# Designing a nanobody against an IS110-like transposase domain

The target was an IS110-like transposase N-terminal domain-containing protein from the Parcubacteria group.

Target sequence: MTTAQKQSCMFVGIDVHKDTHTAVGISPYGEKLFEITVGNYKEDFEALDKKVKEHSGVFSPFFGLEDVRGYGERLSGYLYDKYPVYHVPSILVDRQRQNATHPEKNDSLDALGVAKVMIQNMFHPH

Starting nanobody, numbered sequentially along the chain: QVQLVESGGGLVQPGRSLRLSCAASGYIDSRYLMAWYRQAPGKQRELVASIYSDGYANYADSVKGRFTISRDNGKNTVYLQMNSLKPEDTAVYYCNVNLEDYWGQGTQVTVSS

The two are predicted to dock like this:
């Protein structure tokens, strides 16, 4: 992804859990635009989509999910038809957490870490 | 390789309307945001309007209420209806799928007495 393409995106990182998912949207410059925690049913996913559209402005939403246990299958299925979805490896999220100002674990910081990994990979294509 | 072809530009008087079309050749993932940009001579390219696959649209403040973006996902085509045109709208108009790094030649819109 080029610098110009990256500057056109809102990155949405999702920390997936058994019954709930926490999403954090960030601007191309890393600024937090929204946070929402939703359940695991269609109405919850529609609330997420509404939040995304309310905060994306002219940015194209680009999703990243960290899902080691498969609990995000319903959510990813809902998103896959509407948006680009990237699978974020847990090892990259762990590195991001260790480099953060607050290296403690919680759902909001984990979701932010997923979104930051997406920016880093798009800045440094390998 | 995807090619984007803009059409519908022209020379019009202030207050008139134009409708721009953009057709993609090749494969386009319809889940991506489609957009219109414009660039006046000596200025940076600016976003005019964008539209999601489900029809939700956003507009730059300078065109709100005057321009309408629409898309036909079955034809990989995006449109820009431009009403109440002003001299300030004079520019080359480009369409883009947000994650594509390719640009067409654009279509010239000139609004002048």
């Amino acid at each position: 992804m080029t610098t110009a393409q990256k500057q056109s995106c809102m990155f949405v990182g999702i920390d997936v859990h058994k019954d709930t998912h926490t999403a954090v949207g960030i601007s191309p410059y890393g600024e937090k635009l929204f946070e929402i925690t939703v359940g695991n049913y269609k109405e919850d996913f529609e609330a997420l989509d509404k939040k995304v559209k309310e905060h994306s402005g002219v940015f194209s939403p680009f999703f990243g999910l960290e899902d080691v246990r498969g609990y995000g299958e319903r959510l990813s299925g809902y998103l896959y038809d509407k948006y680009p979805v990237y699978h974020v490896p847990s090892i990259l999220v762990d590195r991001q957490r260790q480099n953060a100002t607050h290296p403690e674990k919680n759902d909001s910081l984990d979701a932010l870490g997923v979104a930051k990994v997406m920016i880093q990979n798009m800045f440094h294509p390998h | 390789q995807v090619q984007l072809v803009e059409s519908g530009g022209g020379l019009v008087q202030p207050g008139r309307s134009l409708r721009l079309s953009c057709a993609a050749s090749g494969y386009i993932d319809s889940r991506y945001l489609m957009a219109w940009y414009r660039q006046a001579p000596g200025k940076q390219r600016e976003l005019v309007a964008s539209i999601y696959s489900d029809g939700y649209a956003n507009y730059a403040d300078s065109v709100k209420g005057r321009f309408t973006i629409s898309r036909d996902n079955g034809k990989n085509t995006v449109y820009l209806q431009m009403n109440s045109l002003k001299p300030e709208d004079t520019a080359v108009y480009y369409c883009n799928v947000n994650l594509e790094d390719y640009w067409g030649q654009g279509t010239q819109v000139t609004v002048s007495s």

All structures and changes in binding described here came from computation, not from measurement.

1. The first variant combined Ser50 to Ile and Tyr56 to Phe, both in the nanobody's CDR2, and ranked lower than the starting design. Ser50 had only grazed the target's Gly57 and Val58, while Tyr56 had rested against target Lys53. The substitutions added branched bulk at one site and removed a hydroxyl at the other. The variant could not be placed reliably on the target, so the cause was unclear, and the starting design remained the template.

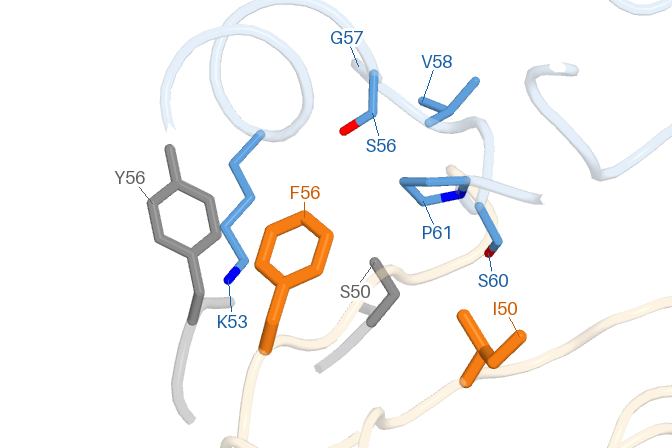
Ser50 to Ile and Tyr56 to Phe near target Lys53, Gly57 and Val58, with old side chains in gray, new ones in orange and target residues in blue. Throughout, dashed lines are the polar contacts of just the one model drawn; some don't hold up in repeat predictions, and the text doesn't count them.

2. Arg31 to Tyr in CDR1, together with Ser53 to Arg in CDR2, was predicted to weaken binding. The nanobody's Arg31 had made a hydrogen bond to the backbone of target Tyr80 and lain against Asp81, Lys82 and Tyr83. Its Ser53 had just reached Lys82. No dependable binding mode emerged. Tyrosine may have been a poor stand-in for a flexible hydrogen-bond donor, or the new arginine may have been repelled by Lys82.

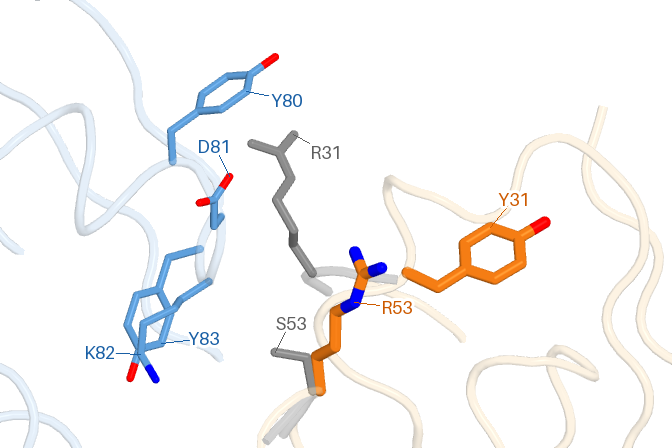
Arg31 to Tyr and Ser53 to Arg, overlaid on the template's pose, beside target Tyr80, Asp81, Lys82 and Tyr83.

3. With Tyr56 to Trp in CDR2 and Asp101 to His in CDR3, computed binding went down. The first substitution enlarged the ring that lay on target Lys53, and the second removed a negative charge that had been only loosely in touch with target Gln5. The modelled complex was too uncertain to show which mattered.

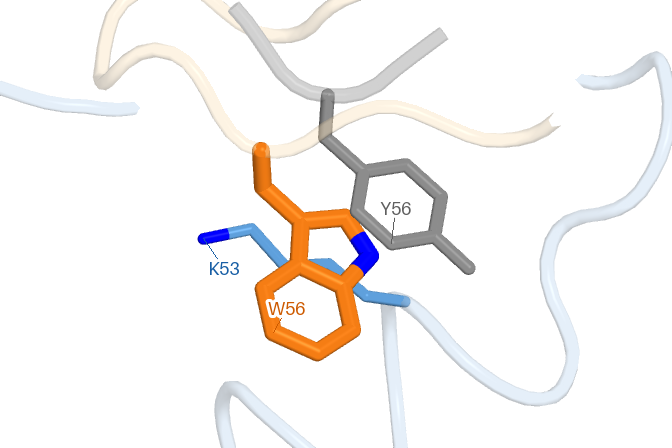
Tyr56 to Trp next to target Lys53.

4. Tyr32 to Gly in CDR1, paired with Asp54 to Glu in CDR2, was inferior by the score. Tyr32 had covered target Pro84, and glycine left no side chain to do so. Asp54 had formed salt bridges with target Lys53 and Lys82 while sitting near the negative Asp49. Glutamate kept the charge but carried it farther out, possibly to a worse spot among these neighbors. Both explanations were tentative, since the variant's position on the target was unresolved.

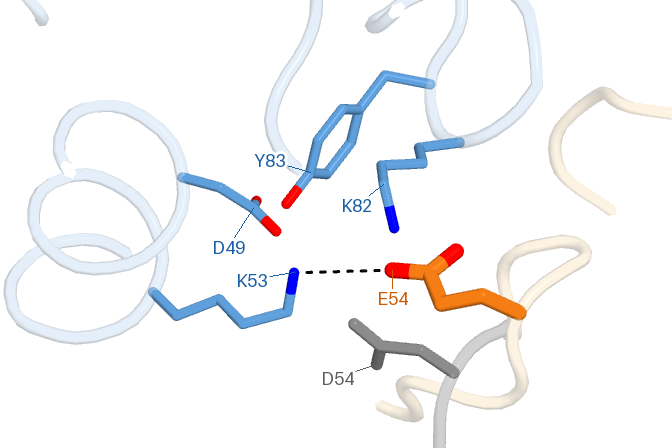
Asp54 to Glu among target Asp49, Lys53, Lys82 and Tyr83.

5. Changing Arg31 to His and Tyr56 to Ser was predicted to impair binding. Histidine is shorter than arginine and mostly uncharged, so it may not have reproduced the contacts along target Tyr80 to Tyr83. Serine offered little surface to replace the ring on target Lys53. The prediction gave no trustworthy complex in which to check either idea.

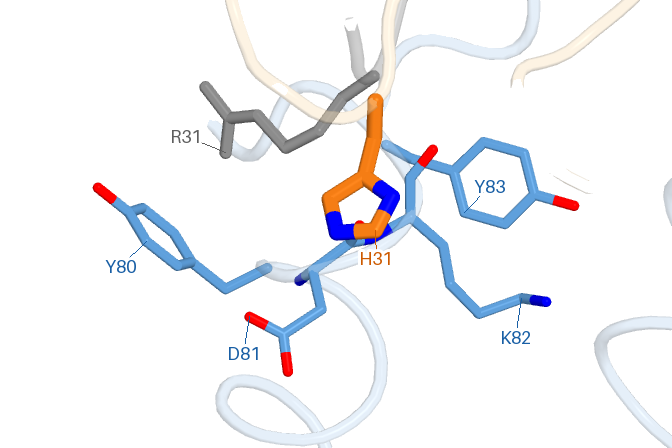
Arg31 to His, superimposed on the template's pose, with target Tyr80, Asp81, Lys82 and Tyr83.

6. A variant carrying Arg31 to Gly and Asp54 to Glu ranked lower. It removed the side chain that had bonded to the backbone of target Tyr80 and lengthened the acid between target Lys53 and Lys82. Disturbing neighboring polar contacts together plausibly explained the result, though the nanobody found no well-defined placement. The starting design was still the template.

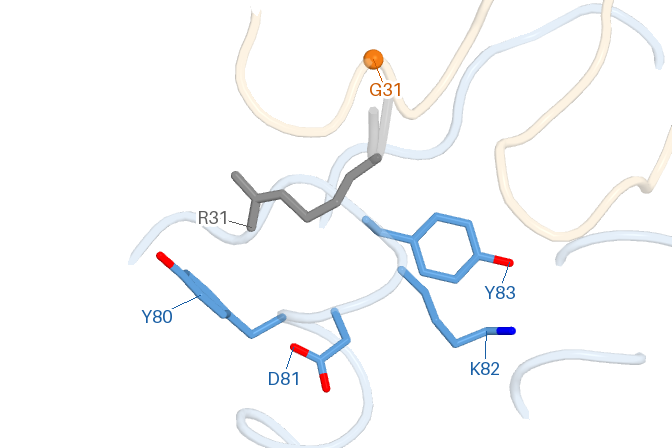
Arg31 to Gly, shown on the template's pose, alongside target residues Tyr80 to Tyr83.

7. Leu33 to Asn in CDR1 and Tyr52 to Phe in CDR2 were together predicted to strengthen binding. Leu33 had simply leaned on target Ser60, whereas Asn33 kept that contact and added a hydrogen bond involving the backbone. Phe52 gave up the tyrosine's hydrogen bond to target Ser56 but still sat against Lys53, Pro61 and Tyr83, suggesting that the ring was the useful part.

Elsewhere, the nanobody's Arg31 reached target Pro84, its Ser53 bonded to the backbone of Lys82, and its Asp101 met Ala4. Its Asn58 lost both packing and a hydrogen bond with target Gly57. The gain could not be assigned to one substitution, and both entered the template.

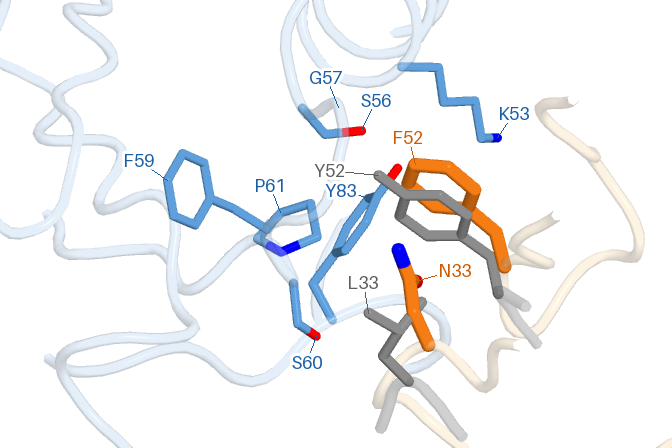
Leu33 to Asn and Tyr52 to Phe with target Lys53, Ser56, Ser60, Pro61 and Tyr83.

8. Computed binding fell sharply with Phe52 to Tyr and Asp54 to Ser. The first substitution restored the original CDR2 residue, and the second removed the charge that paired with target Lys53 and Lys82. Losing those salt bridges was a plausible cause, but the hydroxyl had returned at the same time, and no reliable structure was available to separate the effects.

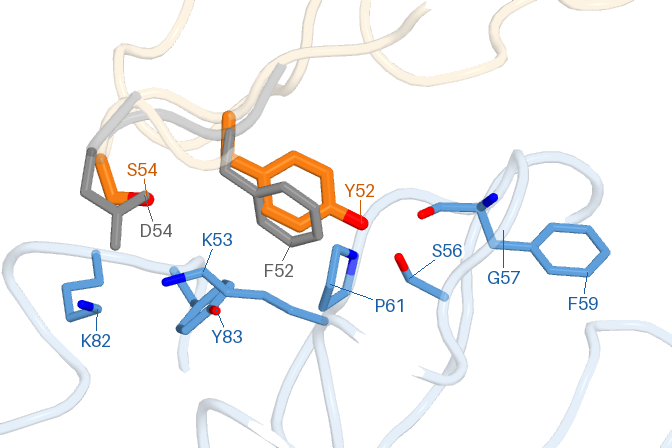
Phe52 to Tyr and Asp54 to Ser, laid over the template's pose, near target Lys53, Ser56, Pro61, Lys82 and Tyr83.

9. Arg31 to Trp in CDR1 with Asn58 to Asp in CDR2 was far inferior by the score. In this template, Arg31 bonded to the backbones of target Tyr80 and Tyr83 and ran along Asp81 to Pro84. A rigid indole would be unlikely to copy that arrangement. Asn58 had only skimmed target Lys53, Ser56 and Gly57, and the effect of giving it a charge could not be read from the uncertain model.

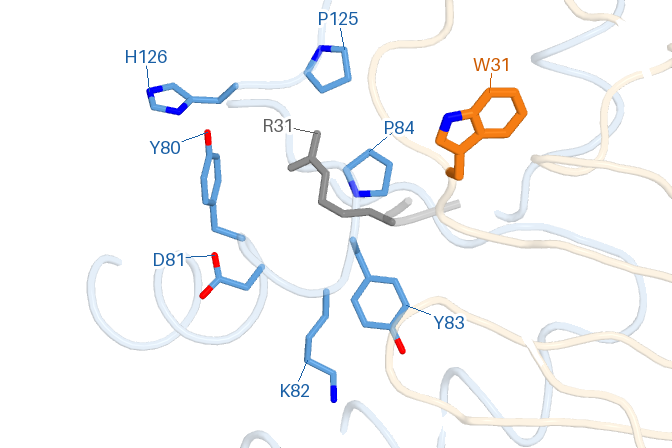
Arg31 to Trp, overlaid on the template's pose, with target residues Tyr80 to Pro84, Pro125 and His126.

10. The pairing of Phe52 to Trp and Asp54 to Glu ranked much lower. Both CDR2 side chains kept their chemical class but grew. Tryptophan may have crowded the space bounded by target Lys53, Pro61 and Tyr83, and glutamate may have overshot the best position between the target's lysines. The docking was too doubtful to confirm either.

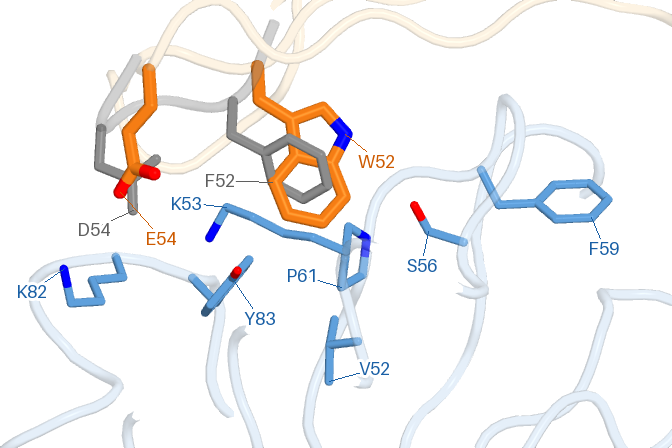
Phe52 to Trp and Asp54 to Glu beside target Lys53, Pro61, Lys82 and Tyr83.

11. Arg31 to Tyr, this time with Glu100 to Thr in CDR3, was predicted to weaken binding greatly. Glu100 had made only glancing contact with target Gln5, whereas Arg31 had been closely engaged with Tyr80 to Pro84. That made the loss of arginine the likelier cause, although the variant settled into no clear orientation.

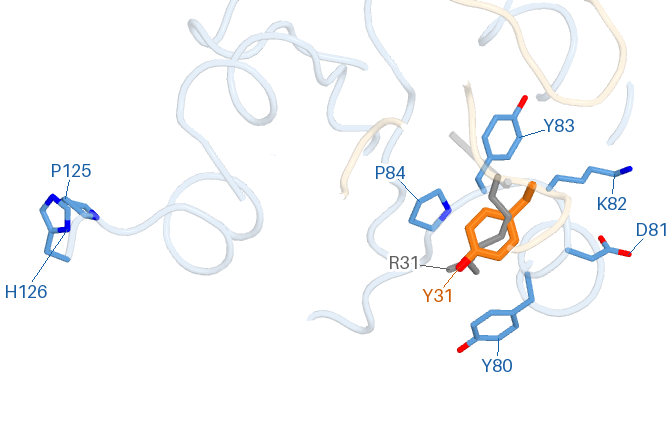
Arg31 to Tyr near target residues Tyr80 to Pro84, Pro125 and His126.

12. Two CDR1 substitutions, Arg31 to Tyr and Asn33 to Thr, sent computed binding far down. Besides giving up the arginine's bonds to the target backbone, the variant put a beta-branched residue where Asn33 had bonded to target Ser60. Its binding mode was left undetermined. Every replacement of Arg31 had fared worse, which suggested a need for its reach and charge, but each had come with a second substitution.

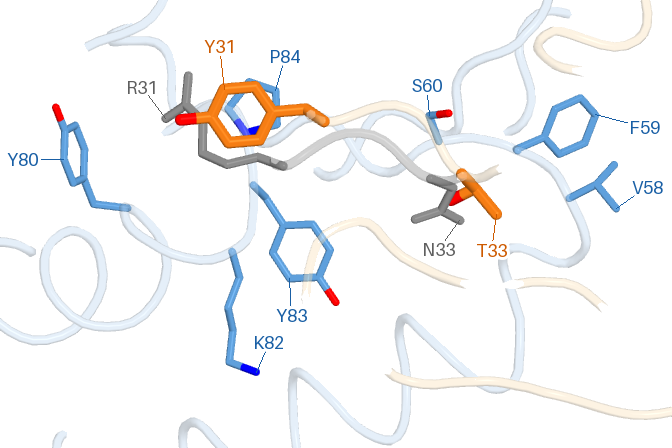
Arg31 to Tyr and Asn33 to Thr with target Ser60, Tyr80, Lys82, Tyr83 and Pro84.

13. Phe52 to Ser in CDR2 and Leu99 to Glu in CDR3 were predicted to impair binding severely. Serine removed the ring that had fitted against target Lys53, Pro61 and Tyr83. Glutamate introduced a charge where leucine had by then been resting on target Ser8 and Ser60. Lost nonpolar contact was a reasonable explanation, but the calculation produced no convincing complex, and the template stayed that of variant 7.

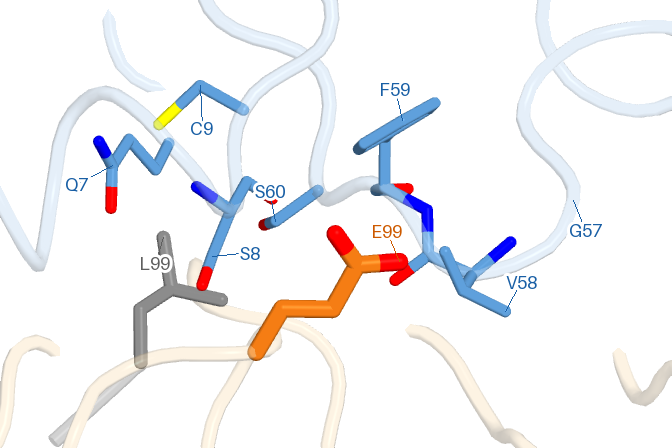
Leu99 to Glu, superimposed on the template's pose, near target Ser8, Cys9, Val58 and Ser60.

14. Tyr32 to Trp in CDR1 combined with Asn98 to Phe in CDR3 was far superior by the score. Tyr32 had packed only against target Pro84. Trp32 kept that contact and spread onto Met1, Cys9, Ser60, Phe62 and Pro125. Asn98 had hardly met target Gln5, while Phe98 lay against Met1, Gln5, Ser8, Cys9 and Ser60.

The larger rings appeared to cover a partly hydrophobic surface that the earlier residues had left underused, more than offsetting the lost contact between the nanobody's Asp101 and target Ala4. Their separate contributions were unknown, and both were carried into the template.

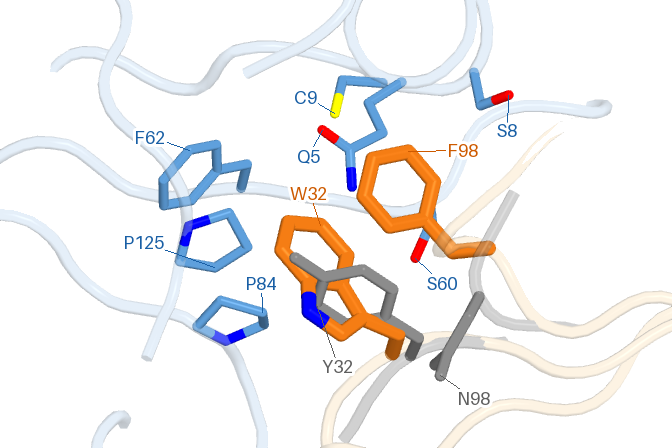
Tyr32 to Trp and Asn98 to Phe against target Gln5, Ser8, Cys9, Ser60, Phe62, Pro84 and Pro125.

15. Asn33 to Leu together with Phe98 to Gln ranked far lower. Leu33 still touched target Ser60 but lacked the backbone hydrogen bond. Gln98 only brushed target Ser8, Val58 and Ser60, in place of the phenylalanine's broad packing, and the nanobody's Trp32 lost contact with target Cys9. This fitted the idea that the aromatic residues supported each other, though the change at position 33 may also have contributed. Neither substitution was kept.

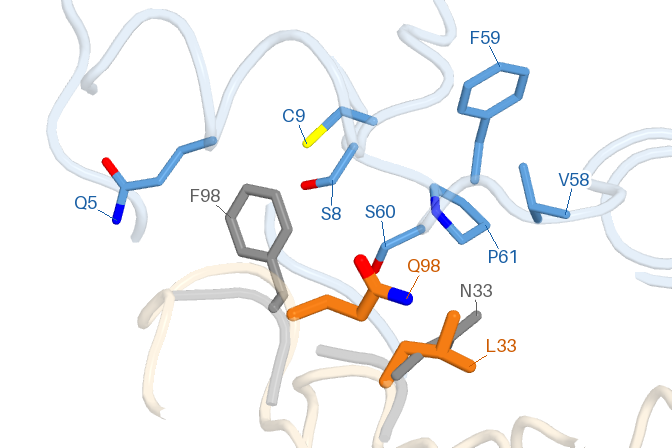
Asn33 to Leu and Phe98 to Gln near target Gln5, Ser8, Cys9, Val58 and Ser60.

16. Ala57 to Gly in CDR2 with Leu99 to Tyr in CDR3 was predicted to improve binding. In the template, Leu99 had been linked to target Gln5 by a backbone hydrogen bond. Tyr99 packed against Met1 and Gln5, made a backbone hydrogen bond with Ser8 and formed another hydrogen bond with His124. A ring with a polar tip seemed well suited to this mixed surface. Nanobody position 57 had no lasting target contact before or after, so tyrosine was the more evident explanation, but glycine could have affected the loop's shape. Both were kept.

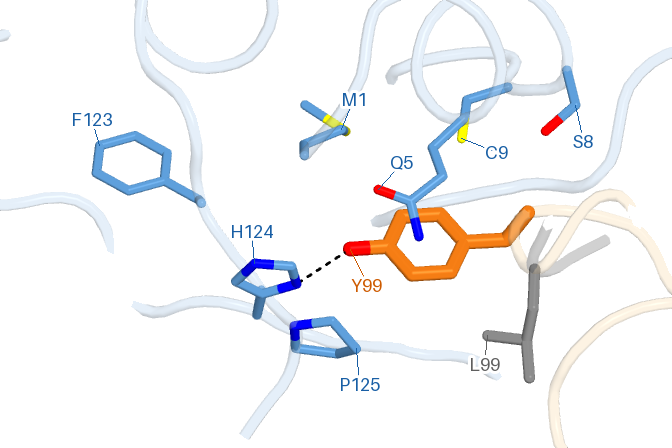
Leu99 to Tyr with target Met1, Gln5, Ser8 and His124.

Variant 16 was the best design overall, ranking far higher than the start, with a confidently predicted interface. It carried Tyr32 to Trp, Leu33 to Asn, Tyr52 to Phe, Ala57 to Gly, Asn98 to Phe and Leu99 to Tyr.

Final nanobody: QVQLVESGGGLVQPGRSLRLSCAASGYIDSRWNMAWYRQAPGKQRELVASIFSDGYGNYADSVKGRFTISRDNGKNTVYLQMNSLKPEDTAVYYCNVFYEDYWGQGTQVTVSS

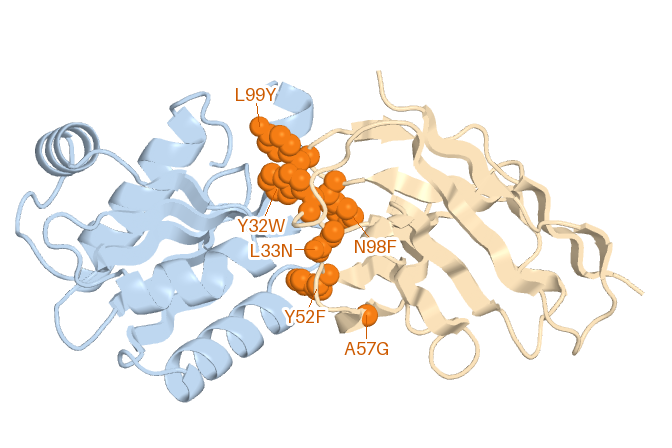
The final complex, with the target in pale blue, the nanobody in pale orange and side chains that differ from the start as orange spheres.

For this target, the predictions favored aromatic side chains at nanobody positions 32, 98 and 99. In the final model, Trp32 covered target Cys9, Ser60, Phe62, Pro84 and Pro125, and Phe98 had shifted to lie along Val58, Phe59 and Ser60. Tyr99 joined the target's N-terminal residues to His124. Asn33 supplied a backbone hydrogen bond with target Ser60, and the framework's Leu47 rested on target Val58.

On the more charged side of the site, the predictions favored a long, positive Arg31, which ended up along target Asp81 to Pro84 and bonded to the backbone of His126. They also favored a short, acidic Asp54 between target Lys53 and Lys82, despite the nearby Asp49. The nanobody's small Ser53 bonded to the backbone of Lys82, its Phe52 packed against Lys53, Pro61 and Tyr83, and its Tyr56 lay on Lys53.

The changes to avoid, by these predictions, were replacing Arg31 or Tyr56, lengthening or neutralizing Asp54, making position 52 much larger or smaller, and putting glycine at 32, glutamine at 98 or glutamate at 99. Because substitutions were always tested in pairs, these preferences were inferences rather than isolated effects.